# Minibinder mutations against a Strongyloides lectin-like protein

The target is a concanavalin A-like lectin/glucanases superfamily domain-containing protein from Strongyloides, possibly a single domain of it.

Target sequence: MKFDYDYDTFFSENFSCSPINCNFNNDNFCEWVSLDDDSDIILTFSMYQMNIKEWSLDNQQKRKNYIYAGNTNNPNDIFILSTQKEVFFNQPSRILFDFYHAGIHGELKVCLNTINECPFSFSSSNLTMNARKWQKGEIIIPNISKHRIFIYASGLINNYFIGFDNIRLVQLNTFKKADCS

Starting 93-residue minibinder: FDLKKTAKEILKGMSDSEQLDLPSEAYKEVKKAKTKKSREKLFEDLDELTDAAEKVAEKSKNKELQKIVLEGLYFIFGLGFKALVNGSDDDDN

Co-folded model of the target and the binder:
Amino acid sequence: MKFDYDYDTFFSENFSCSPINCNFNNDNFCEWVSLDDDSDIILTFSMYQMNIKEWSLDNQQKRKNYIYAGNTNNPNDIFILSTQKEVFFNQPSRILFDFYHAGIHGELKVCLNTINECPFSFSSSNLTMNARKWQKGEIIIPNISKHRIFIYASGLINNYFIGFDNIRLVQLNTFKKADCS
Amino acid sequence: FDLKKTAKEILKGMSDSEQLDLPSEAYKEVKKAKTKKSREKLFEDLDELTDAAEKVAEKSKNKELQKIVLEGLYFIFGLGFKALVNGSDDDDN
Repeated sequence: MKFDYDYDTFFSENFSCSPINCNFNNDNFCEWVSLDDDSDIILTFSMYQMNIKEWSLDNQQKRKNYIYAGNTNNPNDIFILSTQKEVFFNQPSRILFDFYHAGIHGELKVCLNTINECPFSFSSSNLTMNARKWQKGEIIIPNISKHRIFIYASGLINNYFIGFDNIRLVQLNTFKKADCS
Repeated sequence: FDLKKTAKEILKGMSDSEQLDLPSEAYKEVKKAKTKKSREKLFEDLDELTDAAEKVAEKSKNKELQKIVLEGLYFIFGLGFKALVNGSDDDDN
């Protein structure tokens, strides 16, 4: 898989699936939006960005830019981003993304249409060896279809947080860029 | 700052249940990190500390104590993250 060395080409060029593709650089959530109107407990992901002038020399493995959910003391807080509308998937595809969790609590889901249908679901309810490491996640869209996509995090009390980055749509079997509308 | 020695002392203090006030010690380090650059360094140091402590804790026979100690360390790691994202806007001017 060669997505990392094609980074600028994959994200900057095109319009191949602008409703989904996002690397969260430059304080840019791309077309992802928050659900800010229904409840005091629904929050959005926040931006983490390193100053390139101070960072670029020291860390080829560390992420410079990502979004995160957390930094709250309210156990009922829910962090949500969604596509602006239903996205038309014109071929079998995968949605790929990277995620990171800092502790043993918290939950991350990527859901289709509602928060009750989540092909990706991660929970850090037990001590794991994968804490504080960036991991790869995916969901499969096996048929031509329309879906609104949600990124959902919860259970992030105290100092716990989840990072999220590099969400993009690829063709199911080739992992090449996929279009959508 | 000796990360491996500190990690062993933290785990020993927590297992003895004499109080090593780990949150107070973490807050002291956070207060020392007055610039964005120093908060980034602190966060990286806490990440390395937690990794070292996890390796020591993996050899513990007492899994319940291991969990309690690691939850404390993850809390301290999260304090570093909180300081990083909530620190003053531009300390490098």

The site combines aromatic strand residues of the target (Y48, Y66, Y68, Y100) with loops carrying W55, I104, L127, R132, N159 and F161. The binder meets it with helices 3 and 4. Initially, D47 and E54 of helix 3 form salt bridges with target R132, while Y74, F75, F77 and F81 of helix 4 lay aromatic rings against the surface.

All structures and binding effects here are inferred by computation, not observed. Each step mutates the baseline, the best design up to that point.

Step 1. F43->Y and F81->D in the binder are predicted to weaken binding greatly. No reliable pose emerges. F43 had no stable target contact, whereas F81 lay against target Y68 and F161. Putting a carboxylate on that aromatic patch is a plausible cause, though the mutations are not separated. The baseline stands.

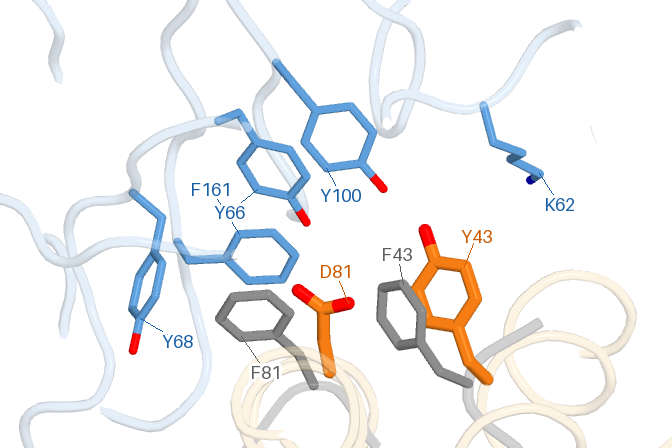
Binder F81->D and F43->Y, laid onto the earlier pose near target Y66, Y68 and F161, with old side chains gray, new ones orange and target residues blue. Dashes in these pictures mark polar contacts in a single prediction; the text follows the consensus of the predictions, so the two can differ.

Step 2. Given T50->V and F75->Y, the model expects improved binding. Binder V50 rests on target R132 as threonine did. Y75 only grazes target N158 and N159, where F75 packed and made a backbone hydrogen bond. Elsewhere, binder E44 gains a salt bridge to target K62, while binder L70 and Y74 lose contact with target L127 and G103, respectively. These mixed changes do not clearly explain the gain. Both mutations enter the baseline.

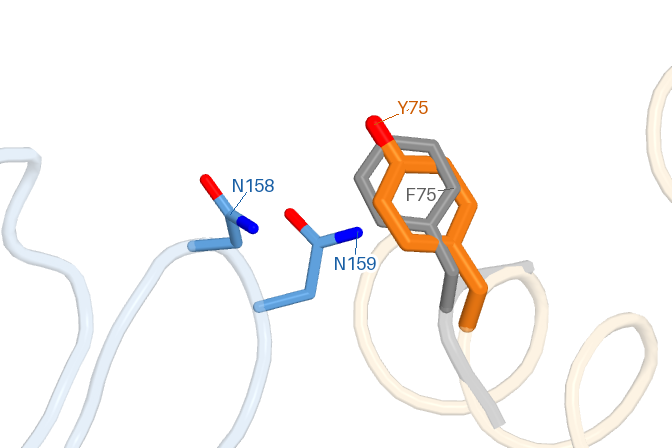
Binder F75->Y beside target N158 and N159.

Step 3. Applied to this binder, D47->W and N86->Q are predicted to be strongly detrimental. W47 packs against target Y100 and hydrogen-bonds to the R132 backbone, but cannot form aspartate's salt bridge. Binder Q86 retains a hydrogen bond to target N71, through the target's backbone. The lost charge pair probably outweighs the added packing, and neither mutation is kept.

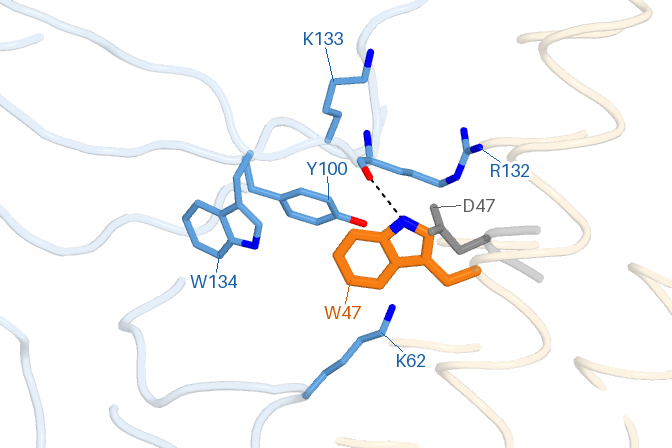
Binder D47->W near target K62, Y100 and R132.

Step 4. With E40->Q and F77->Y, the modelled binder is likely looser than the baseline. Binder Q40 gives up packing against target M50 and N51 and a hydrogen bond to the N51 backbone. Binder Y77 stays on target A102, R132 and F161 and hydrogen-bonds to Y100. Its hydroxyl may not repay the cost of burial, but either mutation could be responsible. Both are dropped.

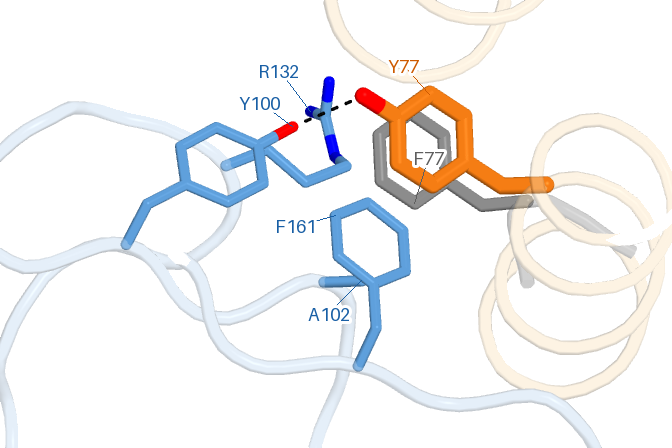
Binder F77->Y among target Y100, A102, R132 and F161.

Step 5. The binder is altered by K67->L and F77->V. Its predicted grip is thereby greatly loosened. The model cannot place it with confidence. Binder K67 only brushed target L127, but F77 sat among target Y100, A102, R132 and F161, a pocket that valine is probably too short to fill. The baseline is unchanged.

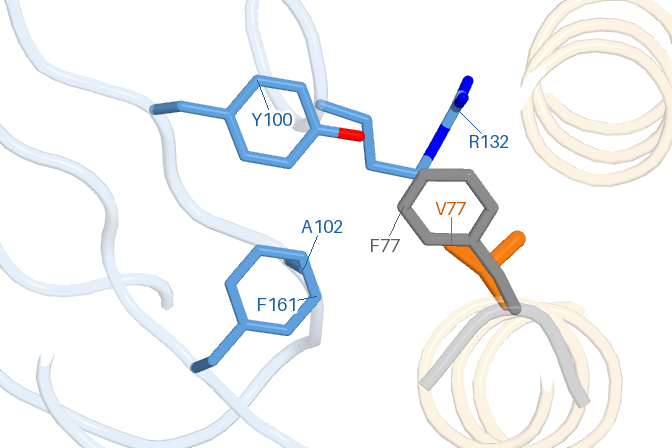
Binder F77->V with target Y100, A102, R132 and F161.

Step 6. E44->D and G78->M in the binder sharply weaken predicted binding. No dependable pose is found. The shorter aspartate may not reach target K62, the salt-bridge partner of binder E44. Binder G78 lay just at the edge of target N159, where methionine could obstruct the helix's close approach. Neither is retained.

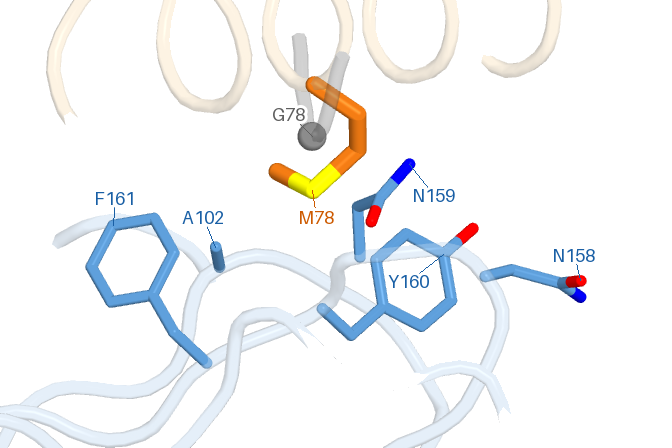
Binder G78->M near target N158, N159, Y160 and F161.

Step 7. Given E58->I and K82->F, binding is expected to improve. Binder I58 contacts target M129 as glutamate did. Binder K82 touched target N71 and hydrogen-bonded to N73, whereas F82 spreads across Y68, G70, N71, N159 and F161. This broader packing probably contributes, although the pose also shifts. Binder L70, Y74 and Y75 regain contacts, while E40 loses its hydrogen bond, F43 its packing on target F161, and E44 its salt bridge. The pair joins the baseline.

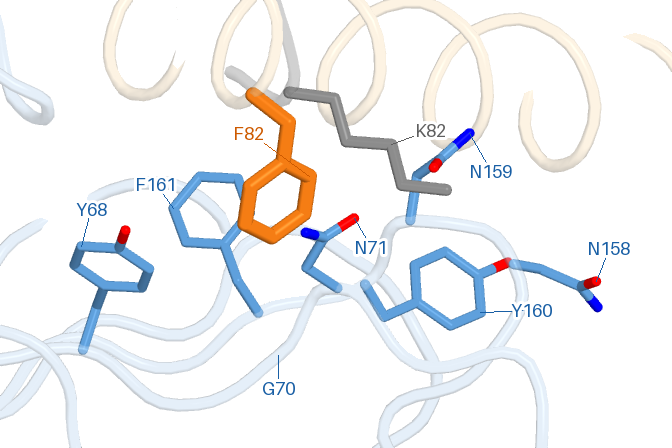
Binder K82->F near target Y68, G70, N71, N159 and F161.

Step 8. In this binder, Y75->H and F82->M are predicted to be detrimental. H75 touches target N158 and Y160, but loses the packing and backbone hydrogen bond that Y75 had re-established with target N159. M82 keeps most of phenylalanine's contacts but not target Y68. Large rings appear to suit these positions better, and a regained hydrogen bond from binder N86 to target N71 does not compensate. The baseline stays.

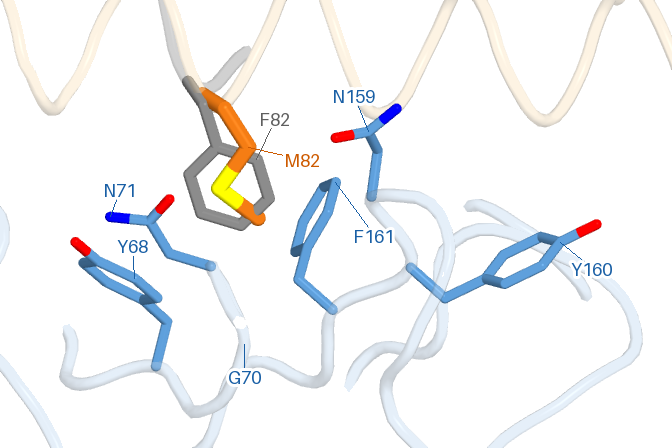
Binder F82->M beside target Y68, N71, N159 and F161.

Step 9. With F77->I and L79->F, the computed binder is likely far looser than the baseline. Its placement is uncertain. As in step 5, a branched aliphatic residue replaces the ring against target A102, R132 and F161, suggesting that hydrophobicity alone is insufficient. Binder F79 may also crowd target N159, which leucine touched. Both are discarded.

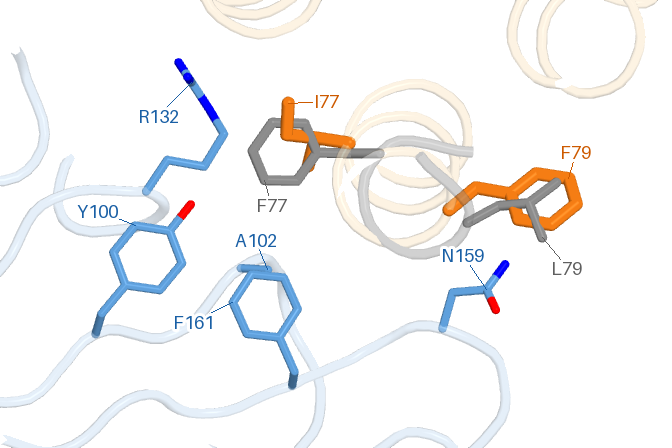
Binder F77->I and L79->F near target A102, R132, N159 and F161.

Step 10. The binder receives F43->Y and L79->G, and its modelled grip is much loosened. No trustworthy pose results. In the baseline, binder F43 lies on target W55 and L57, a nonpolar surface that may disfavor a hydroxyl. Glycine at 79 removes the side chain that met target N159 and may destabilize helix 4. Neither is carried forward.

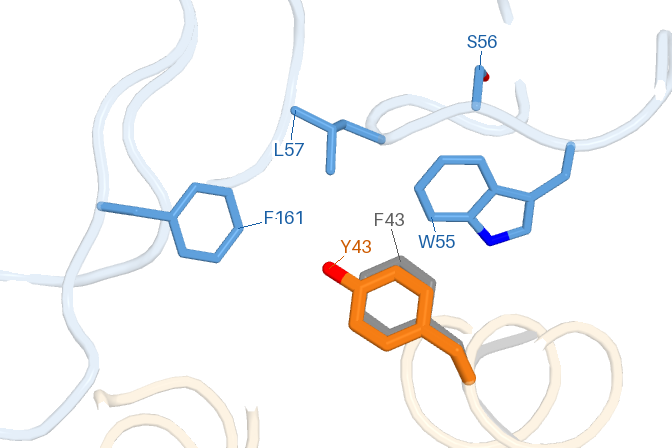
Binder F43->Y, laid onto the earlier pose near target W55, L57 and F161.

Step 11. E40->F and F81->V in the binder are predicted to weaken binding severely. The complex has no well-defined pose. Binder E40 scarcely reached target M50, but F81 covered target L57, Y68 and F161. Together with step 1, this suggests that a small side chain cannot replace that ring. The baseline holds.

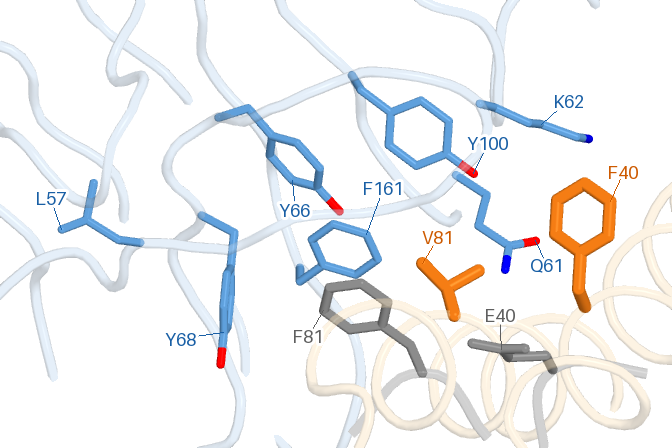
Binder F81->V and E40->F with target L57, Y66, Y68 and F161.

Step 12. Given V50->F and D51->S, the model expects greatly diminished binding. Binder F50 still packs against target R132, and S51 hydrogen-bonds to it where aspartate was only marginally in contact. However, the pose shifts. Despite some new packing, binder D47 loses its backbone hydrogen bond to R132 and binder V85 leaves target Y48. Extra bulk or reduced negative charge beside the arginine may be responsible. Both mutations are dropped.

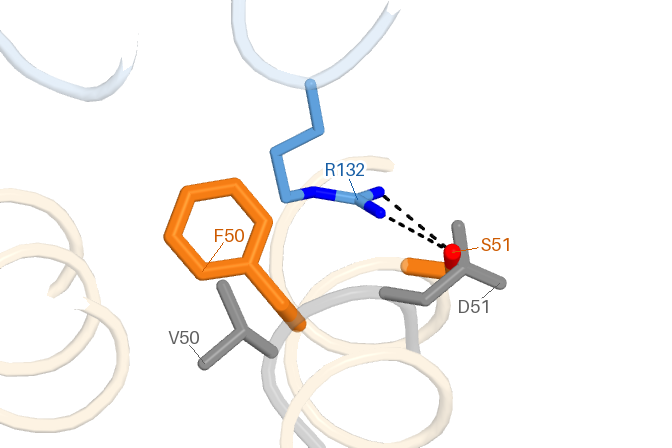
Binder V50->F and D51->S around target R132.

Step 13. Applied to the baseline, E44->F and F81->W are predicted to be highly detrimental. Binder F44 adds target M50 to its contact with W55. Binder W81 keeps target Y68 and F161 but loses L57. The pose moves, separating binder F82 from target Y68 and G70 and loosening Y75 from target N159, although binder L84 and N86 gain contacts. Tryptophan may be too large here. Neither mutation is kept.

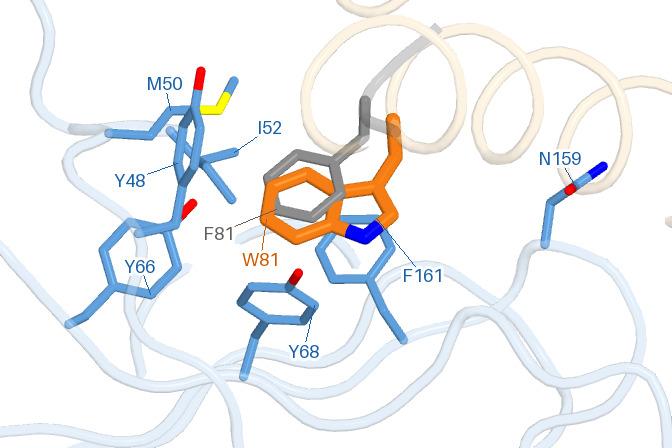
Binder F81->W near target Y48, Y66, Y68 and F161.

Step 14. With E54->K and F77->Y, the modelled binder is likely much looser than the baseline. Binder K54 packs against target M129 and hydrogen-bonds to the backbone of T128, M129 and A131, but it replaces the salt bridge to target R132 with a nearby like charge. Binder Y77 behaves as in step 4, so the charge reversal plausibly accounts for the larger drop. The baseline remains.

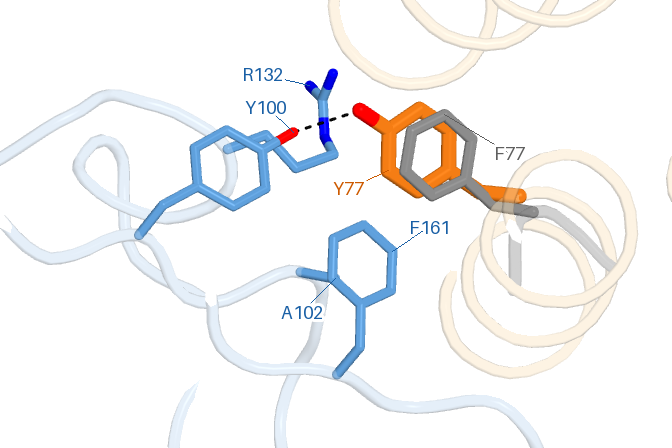
Binder F77->Y beside target Y100, A102, R132 and F161.

Step 15. The binder is altered by E40->K and V85->A. Its predicted grip is thereby tightened. Binder K40 packs against target E54, where a positive charge may be welcome, though no salt bridge appears. Binder A85 keeps target Y48 but loses Y68. Binder F81 now reaches Y48, perhaps because alanine leaves it room, while binder L79 leaves target N159. Both mutations enter the baseline.

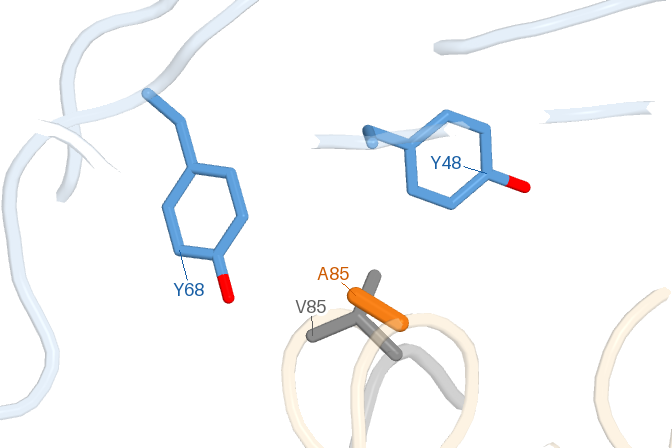
Binder V85->A beside target Y48 and Y68.

Step 16. S38->K and K67->R in the binder strengthen predicted binding. Position 38 has no stable target contact before or after. Binder K67 also had none, but R67 packs against target I104 and hydrogen-bonds to the S125 backbone, and binder E71 gains a hydrogen bond to target H105. Arginine's reach is the likelier explanation, though it is not tested alone. Both are kept.

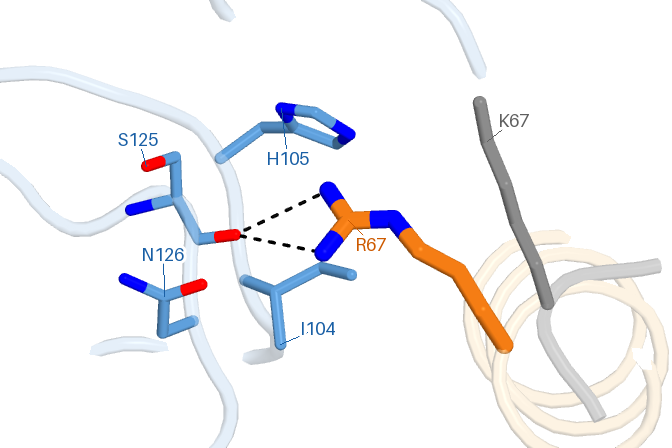
Binder K67->R near target I104, H105, S125 and N126.

The design from step 16 is the best overall, with a confidently modelled interface and far better predicted binding than the start. It carries S38->K, E40->K, T50->V, E58->I, K67->R, F75->Y, K82->F and V85->A.

Final sequence: FDLKKTAKEILKGMSDSEQLDLPSEAYKEVKKAKTKKKRKKLFEDLDELVDAAEKVAIKSKNKELQRIVLEGLYYIFGLGFFALANGSDDDDN

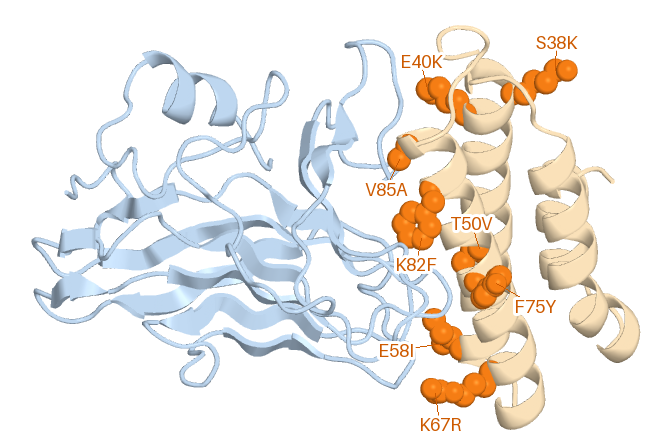
The final complex, with the target pale blue, the binder pale orange and side chains that differ from the start as orange spheres.

Because mutations came in pairs, preferences at single positions are inferences. The predictions favor an aromatic face on helix 4: phenylalanine at binder 77 against target A102, R132 and F161, phenylalanine at 81 and 82 against target Y68 and F161, and Y74 and Y75 along the loops bearing target I104 and N159. On helix 3, they favor acidic binder residues at 47, 51 and 54, all salt-bridged to target R132 in the final model, with a compact valine at 50 and phenylalanine at 43 against target W55 and L57. At the margins, they favor binder K40 near target E54, R67 reaching target S125, and a small residue at 85.

The predictions disfavor shrinking or enlarging binder F77 or F81, adding a hydroxyl at 43, adding bulk at 50 or 78, and removing or reversing the negative charge around target R132.